Scientist: The target is a CP4-like integrase from Halomonas sp. BC04, possibly just one domain: MPPPKKGGMNGGTTTCFPFGALMSHRQTNKLTATAVRNAKSRVRTFRLADGGGLYLEVTPSGGKYWRLKYRFHGKEKRLAIGVYGSKDGDVSLAQARDERDKANKLLAQGSDPSTVK

The starting binder is a nanobody, numbered sequentially: EVQLLESGGGLVQPGGSLRLSCAASGRTISSLDMAWFRQAPGKERELVSEIDRGGNTYYADSVKGRFTISRDNSKNTLYLQMNSLKPEDTAVYYCNALDESSDYGYQYWGQGTLVTVSS

Predicted starting complex, target first:
């Protein structure tokens, strides 16, 4: 989230935000298509966050899976969105974001995304 | 935001040694899972060695016993000591940092440093 043109708009790496600069930890759309494509496996499964609960899970075997972490009735839950890729049936970054936004809208309405689909 | 800068690559004869360095900024490397990858011409980038936040290390079978990963938290620098180098170790070596904090994760790459092992 870049600083607005004013109120502390800035050169270099600085930020002009009020104390709300902590909102950098709550940004969405953090991943780029390049970062997702170039993500490489490690010894253990790890996760790359896009924000809003969306993350890419990368397994040691090289699989990349979109998942959504959310809370419902005080419990933390995870929704399987799909496999990252460009093949028929695979889920792109843009599609995963659409699914996140749909799920978060359902949550805002009091519905559990996992039961709707 | 983490920035990584590799150095220490070069031309070396078989059996020789090199030490690669990766200077990190933006975050302390003690809070990251650090790794070295390499990519030979025409091949996919492959994991060479890893050191996690707890100090646990991993080495690919092709480098076990010859390469040693380490870090110096006071200099915020990751190292790869490469001994008994072979022509098949020729590659661009990349520093990699994985930031897997509880609700956020990101993988950062350096620009790479070329290692050539040739008689």
């Amino acid at each position: 989230m870049p600083p607005p043109k004013k109120g502390g708009m800035n050169g270099g790496t600085t930020t002009c935000f009020p104390f709300g600069a902590l909102m950098s930890h709550r940004q969405t759309n953090k991943l780029t298509a390049t970062a997702v494509r170039n993500a490489k496996s490690r010894v253990r499964t790890f996760r790359l966050a896009d924000g809003g609960g969306l993350y890419l899970e990368v397994t040691p075997s090289g699989g990349k899976y979109w998942r959504l972490k959310y809370r419902f009735h005080g419990k933390e839950k995870r929704l399987a969105i799909g496999v990252y890729g460009s093949k028929d049936g695979d889920v792109s970054l843009a599609q995963a974001r659409d699914e996140r936004d749909k799920a978060n809208k359902l949550l805002a309405q009091g519905s559990d995304p996992s039961t709707v689909k | 935001e983490v920035q990584l800068l590799e150095s220490g690559g070069g031309l070396v004869q078989p059996g020789g040694s090199l030490r690669l360095s990766c200077a990190a900024s933006g975050r302390t490397i003690s809070s990251l899972d650090m790794a070295w990858f390499r990519q030979a011409p025409g091949k996919e980038r492959e994991l060479v060695s890893e050191i996690d936040r707890g100090g646990n290390t991993y080495y690919a079978d092709s480098v076990k016993g010859r390469f040693t990963i380490s870090r110096d938290n006071s200099k915020n620098t990751l190292y790869l000591q490469m001994n008994s180098l072979k022509p098949e170790d020729t590659a661009v070596y990349y520093c990699n940092a994985l930031d897997e904090s509880s609700d956020y994760g990101y993988q950062y790459w350096g620009q790479g440093t070329l290692v050539t092992v040739s008689s």

Where does it sit?

Colleague: On a largely basic surface of loops and strands. Binder D33, M34, F37, L47, E50 and N96 surround target R42, while CDR3 runs past target F46, R47 and A49 toward K30. Every structure and outcome here is computed, and none is measured.

Scientist: Would you estimate that the first candidate, L98->I/Y104->N in CDR3, strengthens, weakens or preserves binding?

Colleague: Strengthens, by this estimate, so both mutations stay. I98 rests against target R42 and F46, as leucine did. Y104 lay against target K30 and A49, whereas N104 hydrogen-bonds to K30. This candidate alone cannot apportion the credit.

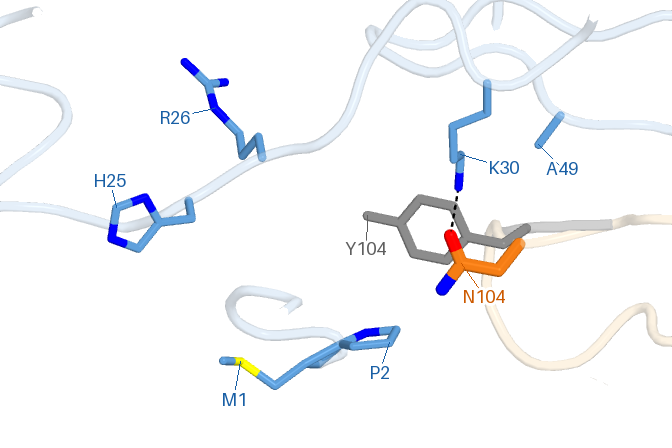
Y104->N near target K30 and A49, with the old side chain gray, the new one orange and target residues blue. Dashes in these pictures mark polar contacts in a single prediction; only those that persist from model to model count as bonds in the text.

Scientist: Would D33->S in CDR1 count as affinity-maturing?

Colleague: Yes, it matures predicted affinity and is carried forward. Aspartate bonded to target R42 only through its backbone; serine adds a hydrogen bond from its small hydroxyl side chain. Elsewhere, binder D103 gains a backbone bond to target K30, while binder E100 loses its contacts with target F46 and R47.

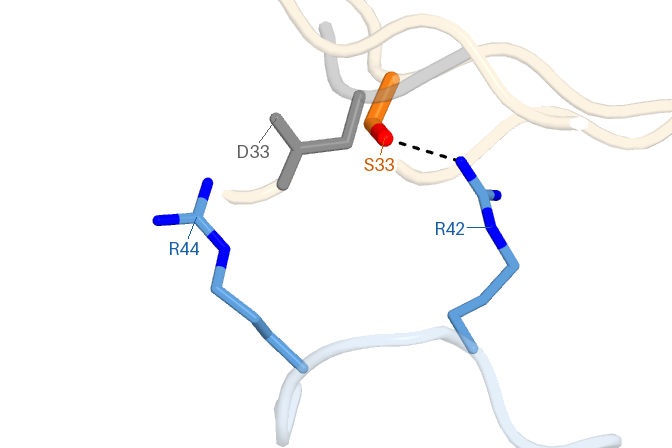
D33->S beside target R42 and R44.

Scientist: Is the binder worse after Y58->P in CDR2 than the best design so far?

Colleague: No, it is predicted to bind about the same. Proline touches target V43 as tyrosine did, so the aromatic ring seems dispensable. Y58 stays.

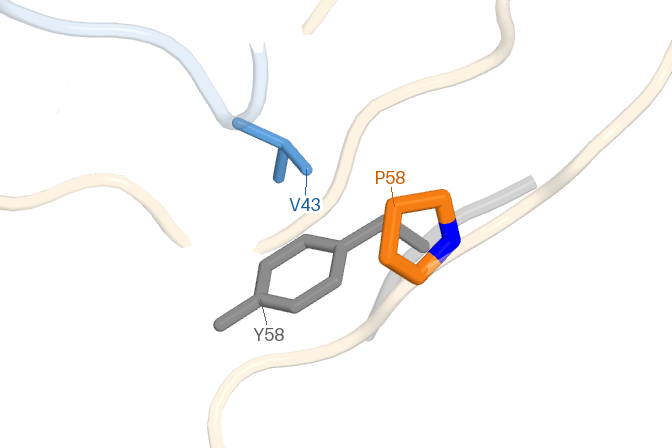
Y58->P next to target V43.

Scientist: What is your estimate for D103->Y in CDR3?

Colleague: It preserves predicted binding, and D103 stays. Tyrosine gives up the salt bridge to target R26 but keeps the backbone hydrogen bond to target K30, suggesting the charge is not essential.

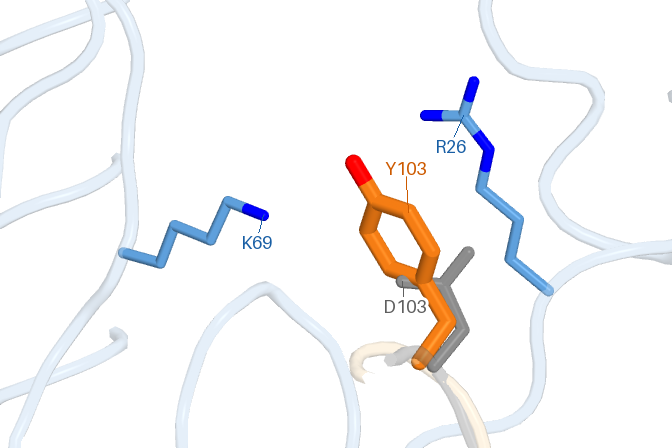
D103->Y with target R26 and K69.

Scientist: Does its neighbor's mutation, S102->W, mature affinity?

Colleague: Yes, computed affinity improves, and this becomes the best design so far. Serine only grazed target K69. Tryptophan lies against target R47, Y55, K69 and R78, plausibly because a broad aromatic ring suits both tyrosine and long, positively charged side chains. Binder E100 also gains a backbone bond to target R47, and binder Y106 meets target A35.

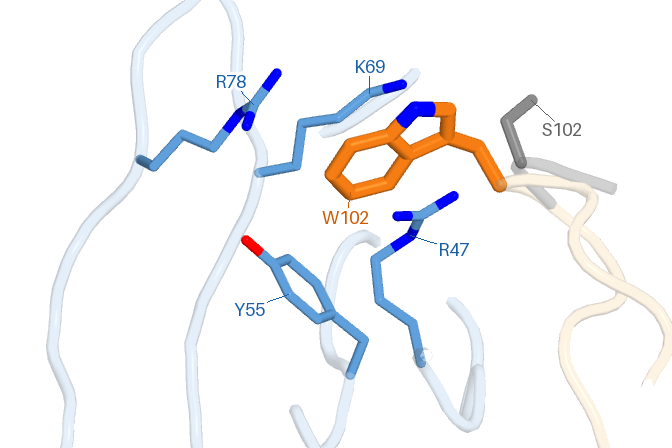
S102->W among target R47, Y55, K69 and R78.

Scientist: Does N104->W make it a worse binder?

Colleague: Yes, far worse in the prediction, so N104 stays. The hydrogen bond to target K30 gives way to a glancing touch, and the new E100 and Y106 contacts disappear. This spot appears to prefer a compact polar partner for lysine.

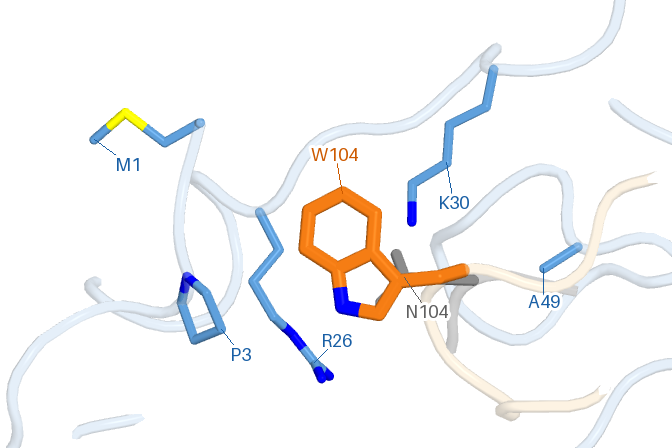
N104->W near target R26, K30 and A49.

Scientist: Does G105->F, one step along, strengthen, weaken or preserve binding?

Colleague: It weakens it greatly, by this estimate, and is dropped. Glycine's backbone hydrogen-bonds to that of target A49. With phenylalanine, no reliable placement emerges, so I can only infer that such a close approach leaves little room for a side chain.

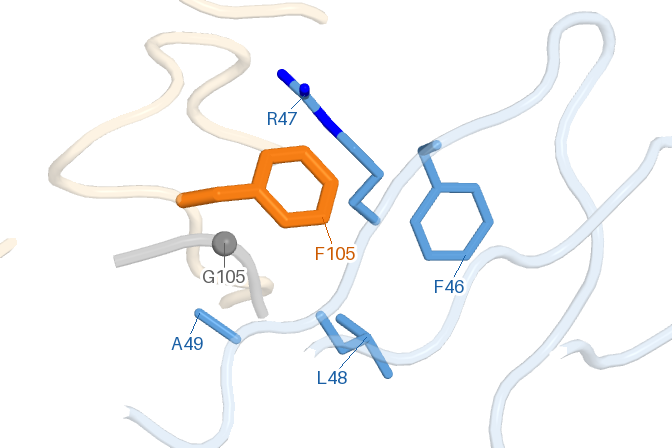
G105->F by target F46, R47, L48 and A49.

Scientist: Would I98->L/W102->G be considered affinity-maturing?

Colleague: No, it erodes predicted affinity, and neither is kept. Leucine still meets target R42 and F46, but glycine has no lasting contact where tryptophan lay. Binder D103 gains a salt bridge to target K69, while the E100 and Y106 contacts go. I suspect the missing ring, though both positions change.

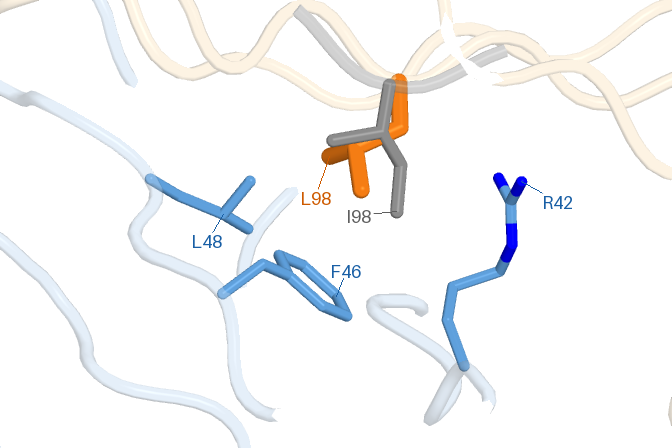
I98->L beside target R42, F46 and L48.

Scientist: Is Y58->W worse than the best design so far?

Colleague: No, modelled binding is about the same, so Y58 remains. Tryptophan, like tyrosine and proline, leans on target V43; the extra bulk apparently adds nothing.

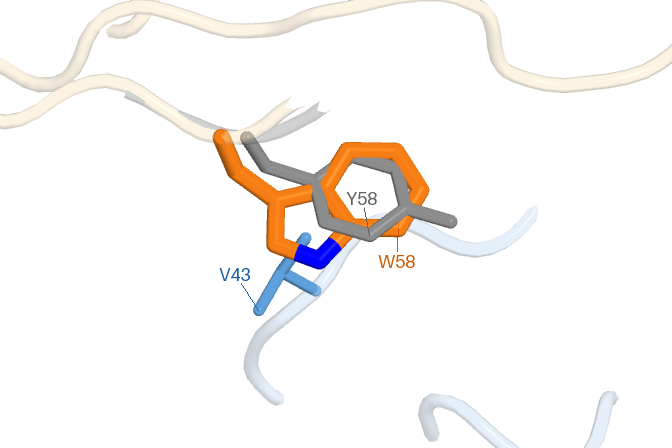
Y58->W next to target V43.

Scientist: How do you expect Q107->E in CDR3 to affect binding?

Colleague: It weakens it sharply, by this estimate, so Q107 stays. Glutamine hydrogen-bonds to target K40's backbone and rests on target F46. Glutamate merely brushes target A39, K40 and L48, and the binder's E100 and Y106 contacts vanish. Despite the basic surroundings, this position probably needs a hydrogen-bond donor, which glutamine has and charged glutamate lacks.

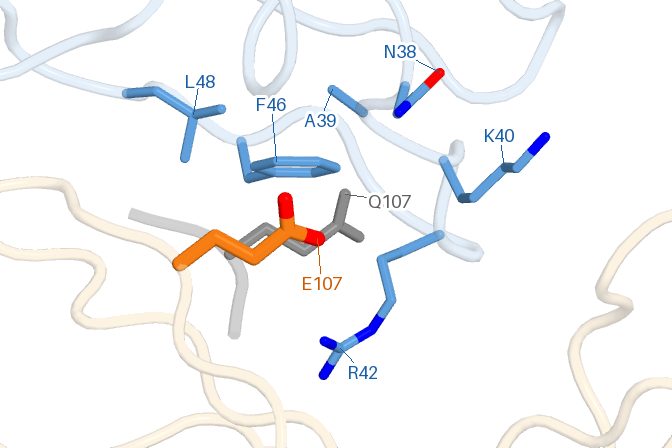
Q107->E near target A39, K40, F46 and L48.

Scientist: Does W102->S/G105->S mature affinity?

Colleague: No, predicted affinity falls steeply, and both are discarded. S102 trades tryptophan's broad contact for a graze of target K69, and the E100 and Y106 contacts go again. S105 keeps the backbone bond to target A49. Undoing an earlier gain probably hurts, but any cost from S105 isn't isolated.

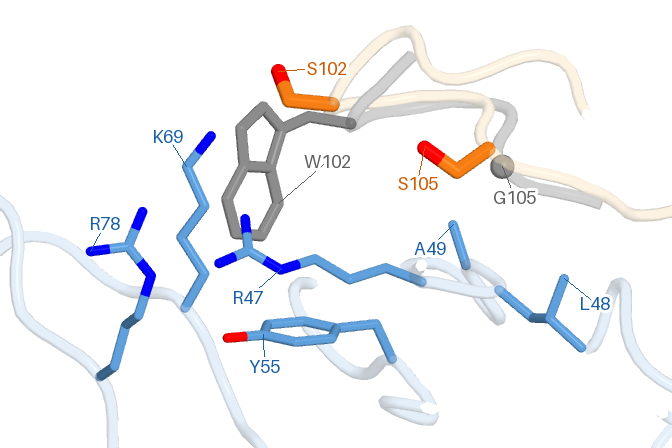
W102->S/G105->S with target R47, A49, Y55, K69 and R78.

Scientist: Is the binder worse with I98->L alone?

Colleague: No, it is expected to bind about the same, and I98 stays. Both side chains meet target R42 and F46, though binder E100 loses its bond to target R47. That points to W102->G as the main cost in the earlier pair, and suggests Y104->N drove the first gain.

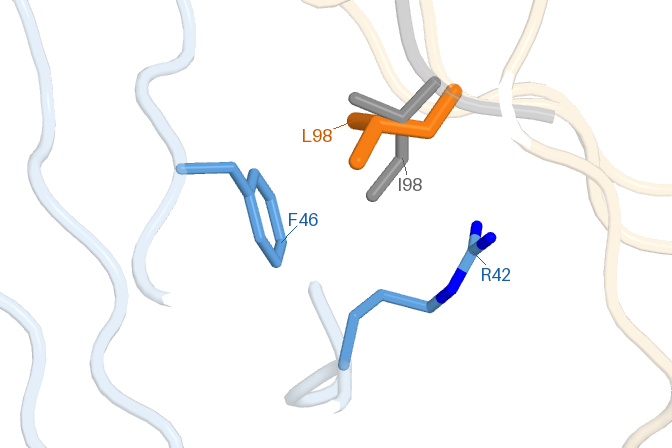
I98->L against target R42 and F46.

Scientist: What is your estimate for E50->G/N96->H, in CDR2 and CDR3?

Colleague: Predicted binding weakens drastically, and neither is kept. E50 formed a salt bridge with target R42, bonded to target V43's backbone and touched both residues; N96 hydrogen-bonded to R42. The variant has no trustworthy docking. Disrupting the arginine's partners is a plausible cause, but I can't separate the mutations.

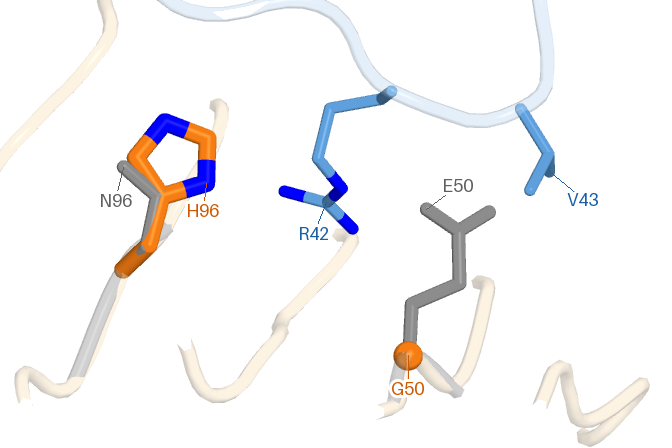
E50->G/N96->H laid onto the earlier design's pose, near target R42 and V43.

Scientist: Would N96->W count as affinity-maturing?

Colleague: No, it badly erodes computed affinity and is dropped. Tryptophan presses against target R42 instead of hydrogen-bonding, and the binder shifts. Binder S33 and M34 lose their bonds to R42. New salt bridges, from binder E100 to R42 and binder D103 to target K69, don't compensate, nor does binder Q107 reaching target L48. The ring probably crowds the arginine's niche.

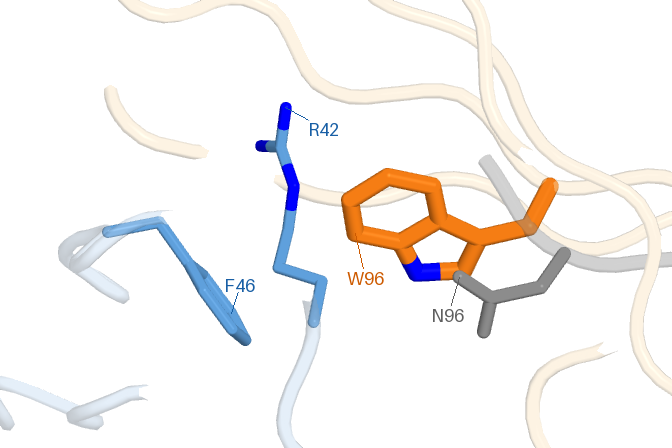
N96->W beside target R42 and F46.

Scientist: Does S33->T leave a worse binder?

Colleague: Yes, much worse by prediction, so S33 stays. Threonine keeps the backbone bond to target R42 but loses the side-chain one. Its extra methyl may misorient the hydroxyl, though the contacts hardly explain so large a drop.

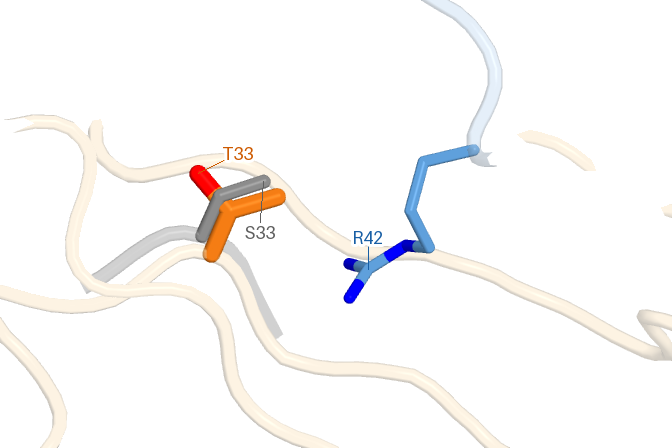
S33->T beside target R42.

Scientist: Does N96->P/N104->S strengthen, weaken or preserve binding?

Colleague: Weakens it severely, by this estimate, and both asparagines stay. They hydrogen-bonded to target R42 and K30, respectively, and the variant cannot be placed with confidence. Proline has no polar side chain and serine has a shorter reach, so either could contribute.

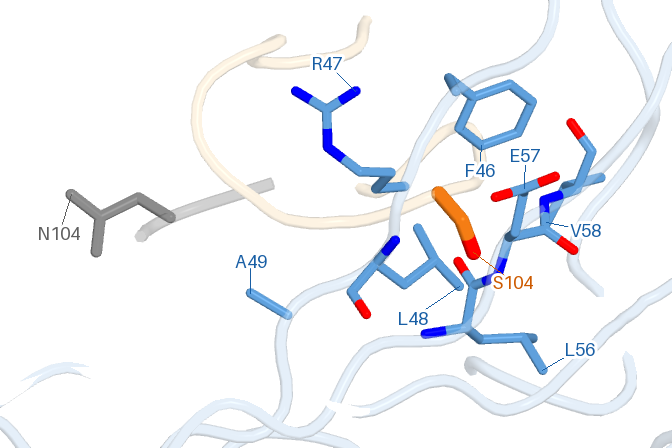
N104->S laid onto the earlier design's pose, with target F46, R47, L48 and A49.

Scientist: Would M34->T/G105->I, in CDR1 and CDR3, mature affinity?

Colleague: No, predicted affinity drops heavily, and neither is kept. T34 retains methionine's backbone bond to target R42. I105 touches target R47 but loses glycine's bond to target A49, and the binder's E100 and Y106 contacts disappear. Crowding at 105 would fit the other candidates there, although T34 may share the blame.

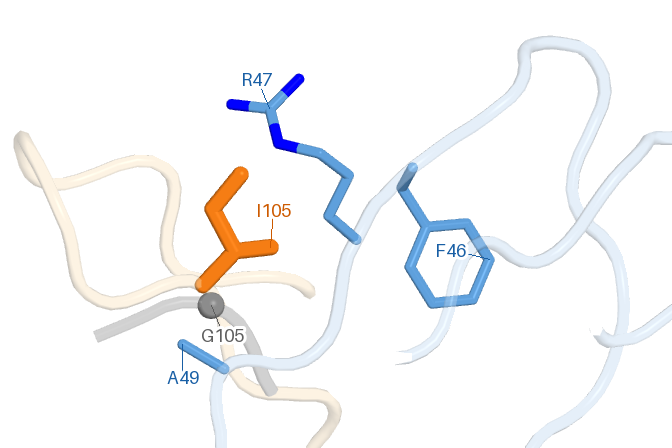
G105->I near target F46, R47 and A49.

Scientist: Which design is best overall?

Colleague: The one carrying D33->S/L98->I/S102->W/Y104->N, predicted to bind far better than the start, with a confidently modelled interface: EVQLLESGGGLVQPGGSLRLSCAASGRTISSLSMAWFRQAPGKERELVSEIDRGGNTYYADSVKGRFTISRDNSKNTLYLQMNSLKPEDTAVYYCNAIDESWDNGYQYWGQGTLVTVSS

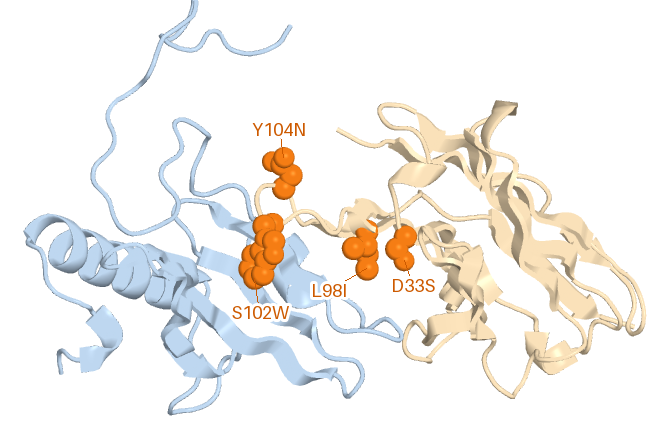
The whole final complex, target pale blue and binder pale orange, with side chains that differ from the start as orange spheres.

Scientist: So what does this target want from a binder?

Colleague: The predictions favor enclosing target R42 with the binder's small polar S33 and N96, acidic E50 and M34's backbone, backed by hydrophobic F37, L47 and isoleucine or leucine at 98. In CDR3, they favor a large aromatic at 102 against target R47, Y55, K69 and R78, asparagine at 104 for target K30, glycine at 105 against target A49, and glutamine at 107 for target K40's backbone. Binder positions 58 and 103 tolerate the mutations tried. The predictions argue against bulk at 96, 104 or 105, threonine at 33, a negative charge at 107 and removing the ring at 102.